# Substitutions in a nanobody against an FtsK gamma domain protein

The target is the FtsK gamma domain protein of Eikenella corrodens: MSVKEQTKQAALEFIRLPENHSGITISKLQRALRIGYAEAASILDELEDEGVVSCTDIDFRRHLITKEAT

The starting nanobody, numbered sequentially like the target: QVQLVESGGGLVQAGGSLRLSCAASGRTSSTYSMGWFRQAQGKEREFVATIFGFSDITYYTNSVKGRFTISRDDATNTVYLQMNSLKPEDTAIYYCAAESLDIPGYLDSPSAYSYWGQGTQVTVSS

Folding the sequences together gives this model.
Amino acid sequence: MSVKEQTKQAALEFIRLPENHSGITISKLQRALRIGYAEAASILDELEDEGVVSCTDIDFRRHLITKEAT
Amino acid sequence: QVQLVESGGGLVQAGGSLRLSCAASGRTSSTYSMGWFRQAQGKEREFVATIFGFSDITYYTNSVKGRFTISRDDATNTVYLQMNSLKPEDTAIYYCAAESLDIPGYLDSPSAYSYWGQGTQVTVSS
């Protein structure tokens, strides 16, 4: 598994924490994983393309898409 | 298909310890997150602890932090819950759960887990 794929998996595990029920921002993911803005934004864009997280809301938050929401 | 079998429950005095085991069989993956939930009589099933499949990082509900420890043995596909300093409010049926790889959910939500064990009773007397 590449370093990029490892970082994406770590991001997904973080997003799934109960503290993120209110949503995830690029900056919150940056702080949690200690990665740059562009990398955090790219990971969230990829997760959105895969149907894992929502598009950005008015407060710049993305939400995990769950079986209950779909 | 994954089957989960819990063991290690029982009756213990307050302040005591128990170690729960959850043996997974069938088609398992080291990338599955696995966790423990509990259900007290008359209450909804609640999240206790989980161990991430990828990173092996652990997460606990606040009421058990510092008292419970979740761990995993990949060689035997077994997850453990070491329960120390047990209290009467820990009395519940404890369920082992394993996530589905289809659509991830929040770790504290039962809907994130597709596979469940039968449960093991833990009773803590005062």
């Amino acid at each position: 598994m590449s370093v990029k794929e490892q970082t994406k998996q770590a991001a997904l595990e973080f997003i799934r924490l109960p503290e993120n029920h209110s949503g995830i921002t690029i900056s919150k993911l940056q702080r949690a994983l200690r990665i740059g803005y562009a990398e955090a934004a790219s990971i969230l864009d990829e997760l959105e393309d895969e149907g894992v997280v929502s598009c950005t809301d008015i407060d710049f938050r993305r939400h995990l898409i769950t079986k209950e929401a779909t | 298909q994954v089957q989960l079998v819990e063991s290690g429950g029982g009756l213990v005095q307050a302040g005591g310890s128990l170690r729960l085991s959850c043996a997974a069989s069938g088609r398992t993956s080291s990338t599955y997150s696995m966790g423990w939930f509990r259900q007290a009589q008359g209450k909804e099933r609640e999240f206790v602890a989980t161990i991430f499949g990828f990173s092996d990082i652990t997460y606990y509900t606040n009421s058990v932090k510092g008292r419970f420890t979740i761990s995993r043995d990949d060689a035997t596909n077994t997850v453990y819950l070491q329960m120390n300093s047990l209290k009467p409010e820990d009395t519940a049926i404890y369920y082992c759960a394993a996530e589905s790889l289809d659509i991830p959910g929040y770790l504290d939500s039962p809907s994130a887990y597709s596979y469940w064990g039968q449960g093991t009773q833990v009773t803590v007397s005062s």

All structures and binding effects here are predicted by computation, not measured in a laboratory.

## Arginine at 104, valine at 107

What comes of giving the binder arginine in place of Pro104, which touches target Leu12 and Arg16, and valine in place of Leu107, which touches Arg16?

Predicted affinity rises, making this the current lead. Arg104 hydrogen-bonds to the target backbone at Gly51, Ile65 and Lys67 and rests against Val52 and Leu64. Val107 keeps a backbone bond to target Arg16 and adds Pro18. Arginine's long reach to backbone groups probably helps.

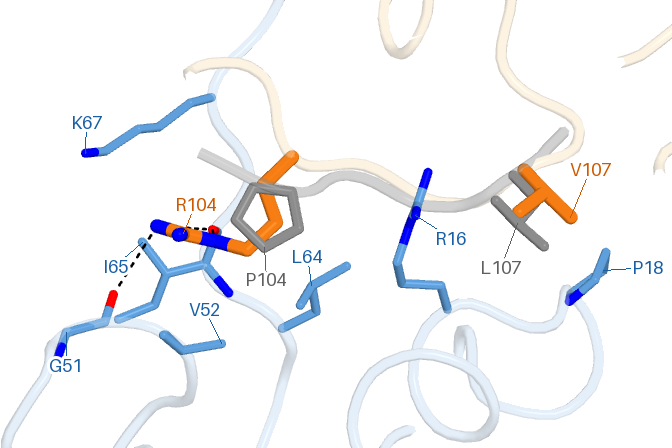
Arg104 and Val107 near target Arg16, Gly51 and Ile65, with old side chains gray, new ones orange and target residues blue. Only one of the repeated predictions is pictured each time, with dashes for its possible hydrogen bonds; the discussion ignores those that don't recur across predictions.

## Tryptophan at 53, glycine at 55

What about tryptophan in place of Gly53, which grazes target Glu13, and glycine in place of Ser55, which hydrogen-bonds to it?

The pair is predicted to diminish binding and is dropped. Neither new residue holds a target contact, and losing serine's hydroxyl is a likely cost.

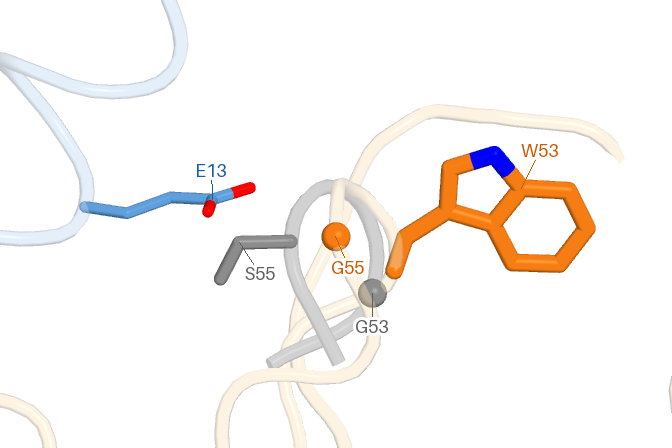
Trp53 and Gly55 with target Glu13.

## Arginine at 52, asparagine at 99

How does the binder fare with arginine in place of Phe52, which lies against target Glu13 and Leu17, and asparagine in place of Glu99, which pairs with target Arg16?

Predicted affinity falls sharply, and the current lead stays. No reliable pose emerges, though neutral asparagine cannot preserve the salt bridge.

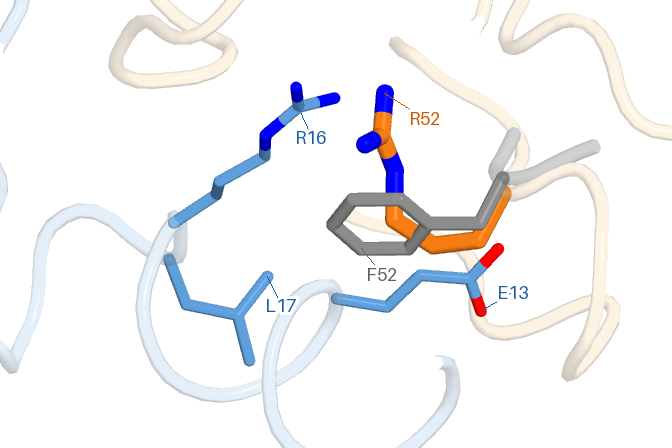
Arg52 with target Glu13, Arg16 and Leu17.

## Alanine at 33, aspartate at 106

What follows from alanine in place of Ser33, which brushes target Arg16, and aspartate in place of Tyr106, which contacts target Arg16, Asn20, His21, Leu64 and Thr66?

A steep fall in predicted affinity rules this step out. Neither replacement steadily touches the target, and a small acid probably cannot cover the ring's broad footprint.

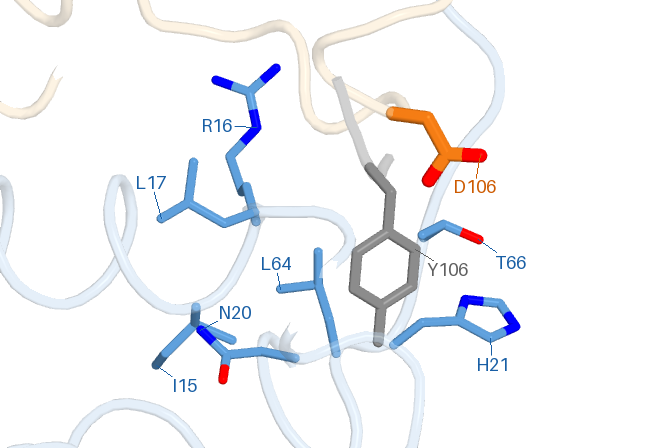
Asp106 with target Arg16, His21 and Leu64.

## Arginine at 101, proline at 104, glycine at 111

What happens with arginine in place of Leu101, which lacks steady contacts, proline in place of Arg104, bonded to the target backbone, and glycine in place of Ser111, which meets target Glu68 and Ala69?

Predicted affinity falls, so none is kept. Arg101 stays unengaged and Gly111 only skims Glu68. Pro104 touches target Leu12, Arg16 and Val52 but loses arginine's hydrogen bonds, a plausible cause.

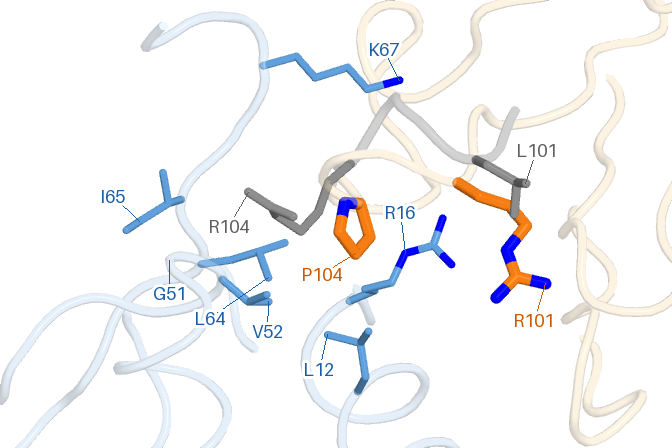
Pro104 and Arg101 with target Leu12, Arg16 and Val52.

## Leucine at 52, aspartates at 55 and 111

Binder Phe52 and Ser55 both contact target Glu13, and Ser111 adjoins target Glu68. What of leucine in place of Phe52 and aspartate in place of each serine?

The trio is predicted to diminish binding greatly and is discarded. The pose is uncertain, but the new acids may repel those glutamates.

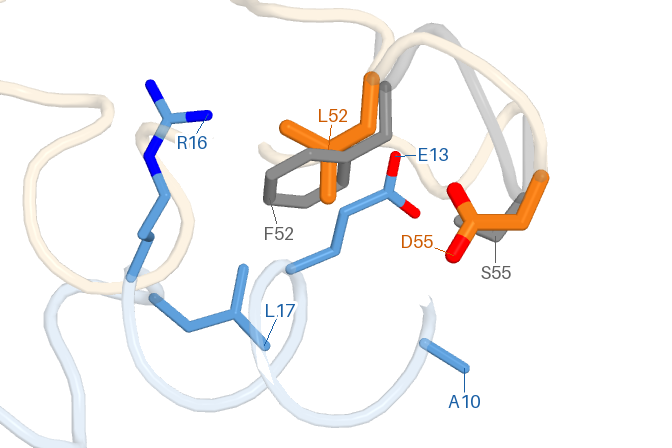
Leu52 and Asp55, laid onto the earlier pose, near target Glu13 and Leu17.

## Glycine at 52, alanine at 102, leucine at 105

What results from glycine in place of Phe52, against target Glu13 and Leu17, alanine in place of Asp102, grazing Lys67, and leucine in place of Gly105, backbone-bonded to Arg16?

This step is predicted to boost binding and becomes the current lead. Leu105 keeps the bond and reaches target Thr66. Gly52 hardly touches anything, but binder Gly53, Ser55 and Ile57 gain contacts with target Glu13, Ala10 and Phe14, respectively. Removing the ring may let CDR2 settle against that helix.

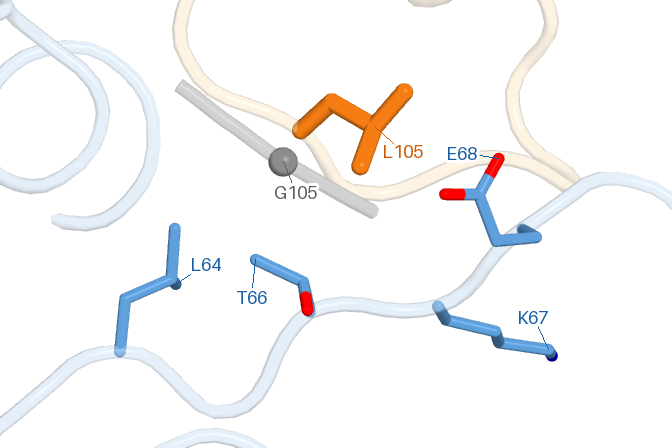
Leu105 with target Leu64, Thr66 and Glu68.

## Proline at 104, glycine at 105

And with proline in place of Arg104, bonded to target Gly51, Ile65 and Lys67, plus glycine in place of Leu105, against Thr66?

Predicted affinity falls a long way, leaving the current lead unchanged. Pro104 makes only glancing contact and Gly105 loses Thr66, which likely loosens CDR3's hold.

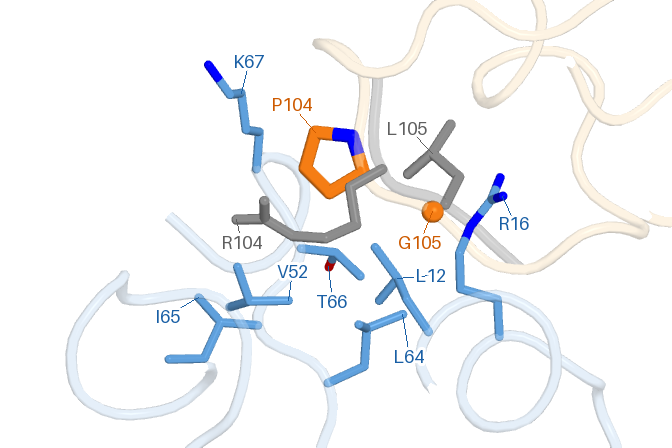
Pro104 and Gly105 with target Ile65, Thr66 and Lys67.

## Isoleucine at 52, lysine at 104

How about isoleucine in place of Gly52, which skims target Glu13, and lysine in place of Arg104, with its bonds to the target backbone?

Both are rejected, as predicted affinity falls steeply. Ile52 meets Glu13, but CDR2 loses target Ala10, and Lys104 touches only target Leu12. Positive charge alone seems insufficient at 104.

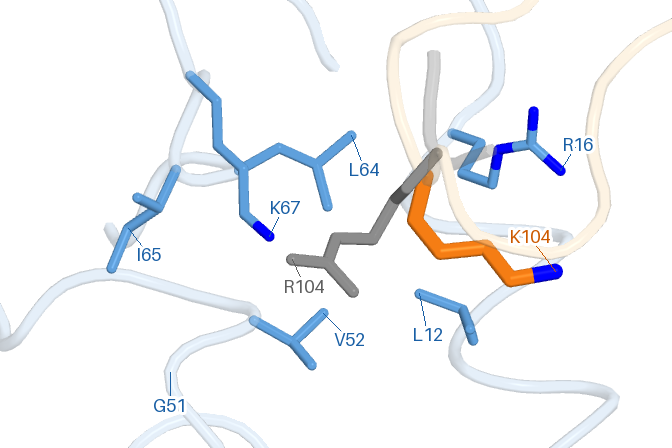
Lys104 with target Leu12, Gly51 and Ile65.

## Glycine at 54, alanine at 106

What is the effect of glycine in place of Phe54, which covers target Met1, Gln9, Ala10 and Glu13, and alanine in place of Tyr106, which covers Arg16, His21 and Leu64?

The step is predicted to diminish binding severely and is abandoned. The binder cannot be placed reliably, perhaps because both loops lose a large packing surface.

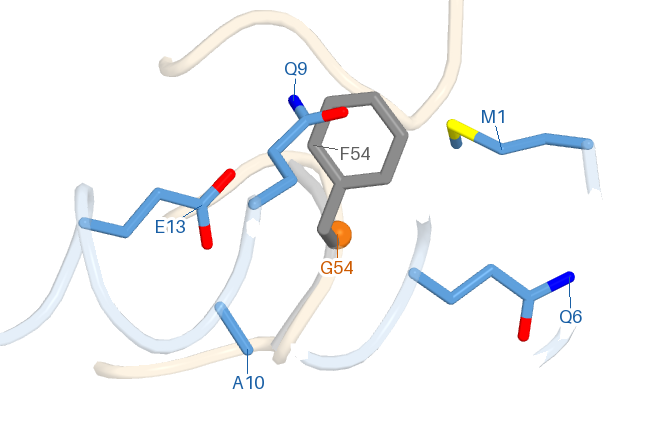
Gly54 with target Met1, Gln9 and Glu13.

## Aspartate at 33, threonine at 55

What changes with aspartate in place of Ser33, now grazing target Glu13, and threonine in place of Ser55, hydrogen-bonded to it?

Predicted affinity falls sharply, and neither survives. Thr55 preserves serine's contacts. Asp33 pairs with target Arg16 but sits near negative Glu13, while binder Glu99 loses its salt bridge, suggesting repulsion and competition.

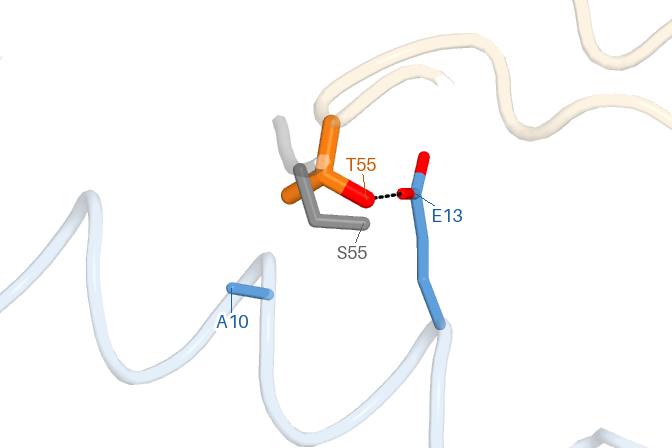
Thr55 with target Ala10 and Glu13.

## Aspartate at 55, phenylalanine at 106

What comes of aspartate in place of Ser55, bonded to target Glu13, and phenylalanine in place of Tyr106, against Arg16, His21 and Leu64?

The current lead stands, since predicted affinity falls heavily. There is no dependable pose to explain why, though an acid beside Glu13 is again suspect.

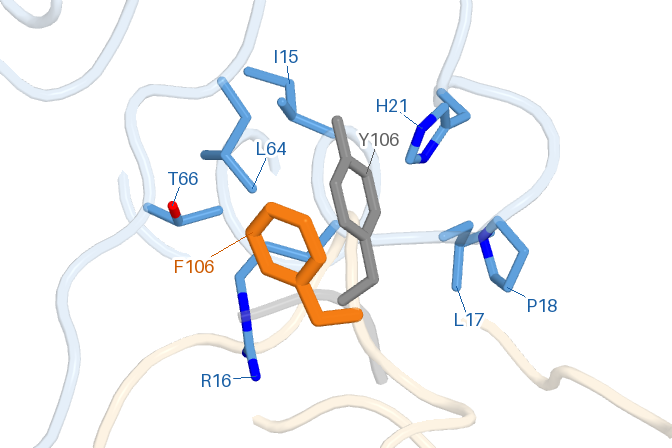
Phe106, laid onto the earlier pose, near target Arg16, His21 and Leu64.

## Phenylalanine at 52, proline at 105

What about phenylalanine in place of Gly52, barely reaching target Glu13, and proline in place of Leu105, touching Arg16 and Thr66?

These are predicted to diminish binding greatly and are set aside. Phe52 regains target Glu13 and Leu17, but Pro105 loses Thr66, and binder Arg104 releases target Leu64 and Ile65. Rigid proline may distort the loop.

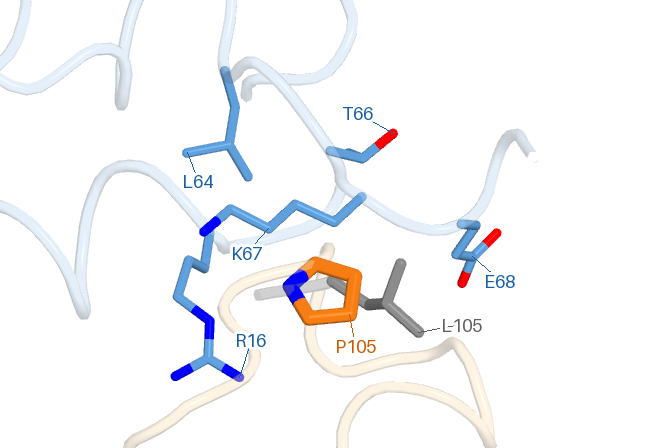
Pro105 with target Arg16, Leu64 and Thr66.

## Tryptophan at 59, tyrosine at 105

How does the binder respond to tryptophan in place of Tyr59, on target Leu17 and Pro18, and tyrosine in place of Leu105, on Thr66?

Predicted affinity falls, and both are dropped. Trp59 adds target Glu19, while Tyr105 trades Thr66 for Lys67 and Glu68. The contacts offer no clear explanation.

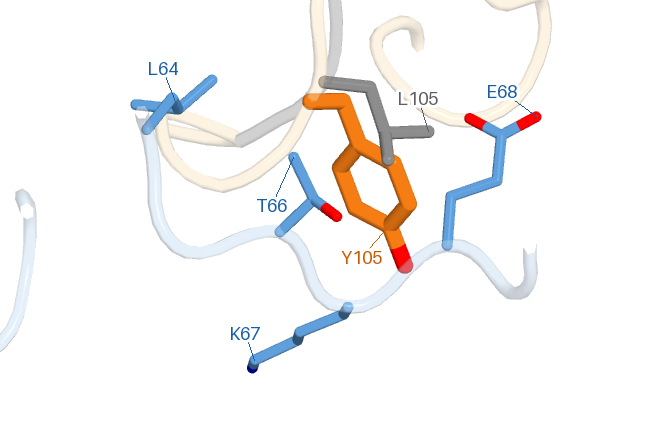
Tyr105 with target Thr66, Lys67 and Glu68.

## Phenylalanine at 106, methionine at 108

What follows from phenylalanine in place of Tyr106, against target Arg16, His21 and Leu64, and methionine in place of Asp108, against Pro18?

The pair is predicted to diminish binding, so the current lead remains. The contacts are unchanged and leave the decline unexplained.

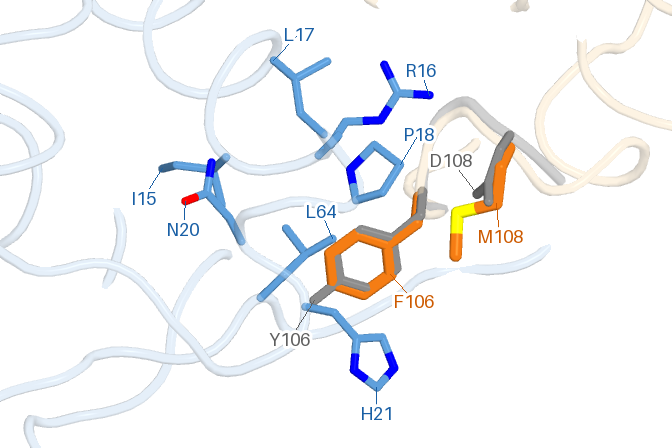
Phe106 and Met108 with target Arg16, Pro18 and His21.

## Aspartates at 54 and 104

What happens with aspartate in place of both Phe54, on the target helix around Glu13, and Arg104, bonded to target Gly51, Ile65 and Lys67?

A large fall in predicted affinity eliminates this variant. Each aspartate retains some hydrogen bonding, but packing shrinks to target Gln9 for Asp54 and Lys67 for Asp104. Both are probably too short and polar.

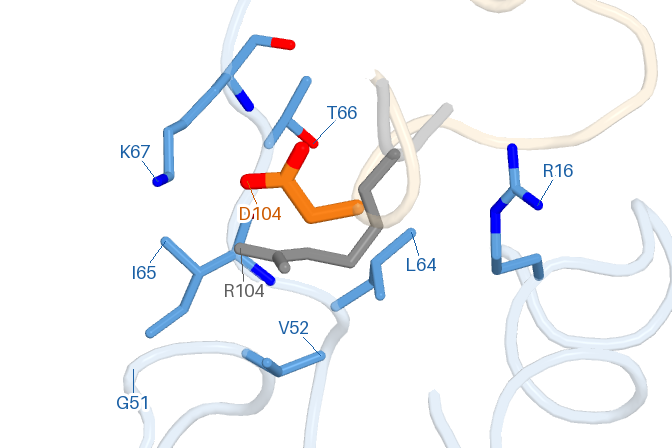
Asp104 with target Gly51, Ile65 and Lys67.

## Tryptophan at 54, tyrosine at 57

What of tryptophan in place of Phe54, on that same helix, and tyrosine in place of Ile57, beside target Phe14 and Leu17?

Predicted affinity falls, and neither carries forward. Trp54 adds target Gln6 and Tyr57 adds Ala32, but binder Tyr59 loses Leu17, possibly through crowding.

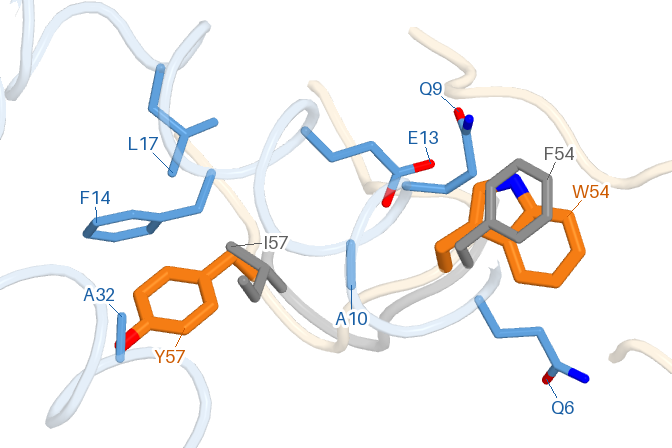
Trp54 and Tyr57 with target Gln6, Phe14 and Ala32.

## Aspartate at 99, glutamine at 104

What results from aspartate in place of Glu99, salt-bridged to target Arg16, and glutamine in place of Arg104, bonded to target Gly51, Ile65 and Lys67?

Predicted affinity holds about level, and the current lead is retained. Asp99 keeps the bridge and Gln104 makes the same backbone bonds, suggesting that hydrogen bonding matters more than charge at 104.

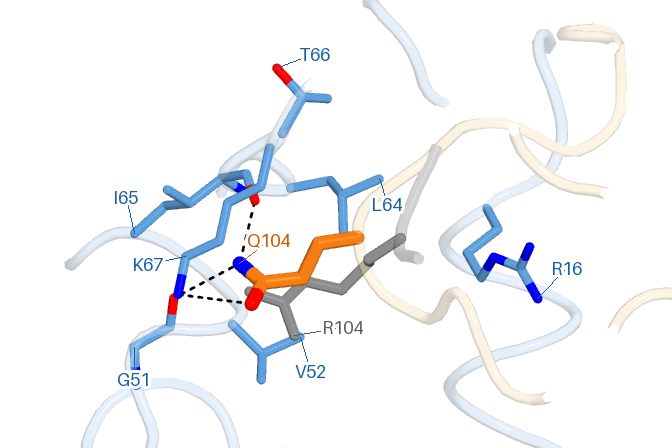
Gln104 with target Gly51, Ile65 and Lys67.

## Valine at 103, phenylalanine at 106

How about valine in place of Ile103, touching target Ala69, and phenylalanine in place of Tyr106, touching Arg16, His21 and Leu64?

Together they are predicted to boost binding, and both are kept. Val103 adds target Glu68 and Phe106 adds Asn20. Tyrosine's hydroxyl appears dispensable, but Phe106 also occurs in losing variants, so neither substitution earns sole credit.

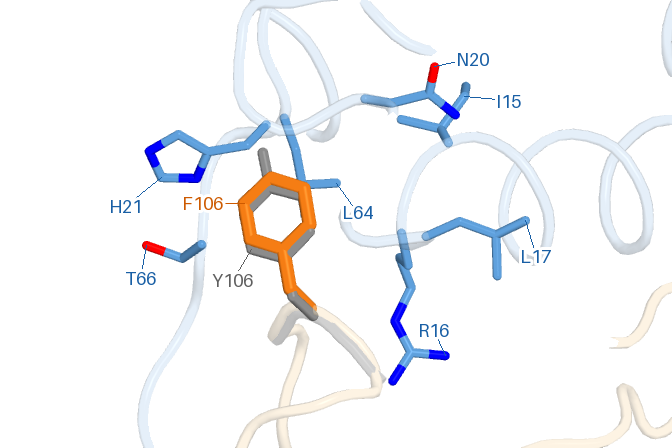
Phe106 with target Arg16, Asn20, His21 and Leu64.

## The resulting design

The best design overall, with predicted affinity far above the start, is: QVQLVESGGGLVQAGGSLRLSCAASGRTSSTYSMGWFRQAQGKEREFVATIGGFSDITYYTNSVKGRFTISRDDATNTVYLQMNSLKPEDTAIYYCAAESLAVRLFVDSPSAYSYWGQGTQVTVSS

It carries Gly52, Ala102, Val103, Arg104, Leu105, Phe106 and Val107, and its interface is modelled with confidence.

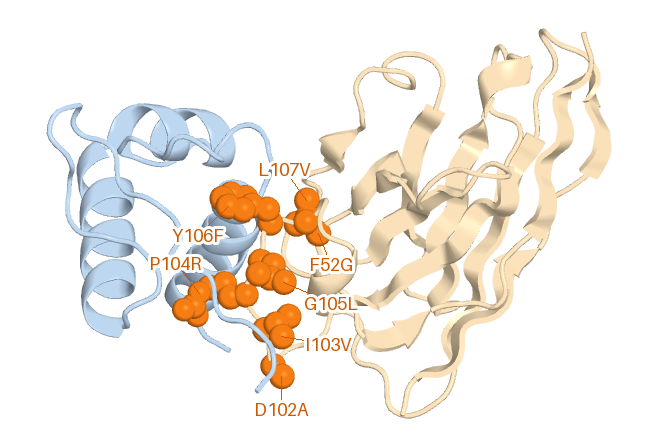
The whole final complex, with the target pale blue, the binder pale orange and side chains that differ from the start as orange spheres.

## What does this target want from a binder?

In CDR3, the predictions favor arginine or glutamine at 104 to bond with the target backbone, leucine at 105, an aromatic ring at 106 and an acid at 99 facing target Arg16, which the backbones of binder 105 and 107 also hold. In CDR2, they favor glycine at 52, phenylalanine at 54 and serine at 55 around target Glu13, with binder Ile57 and Tyr59 covering nearby nonpolar residues.

They disfavor acids near target Glu13, small residues at binder 54 or 106, and proline, lysine or aspartate at 104. Bulkier rings at 54, 57, 59 and 105 bring no predicted gain. Because every step combines substitutions, these preferences for single positions remain inferences.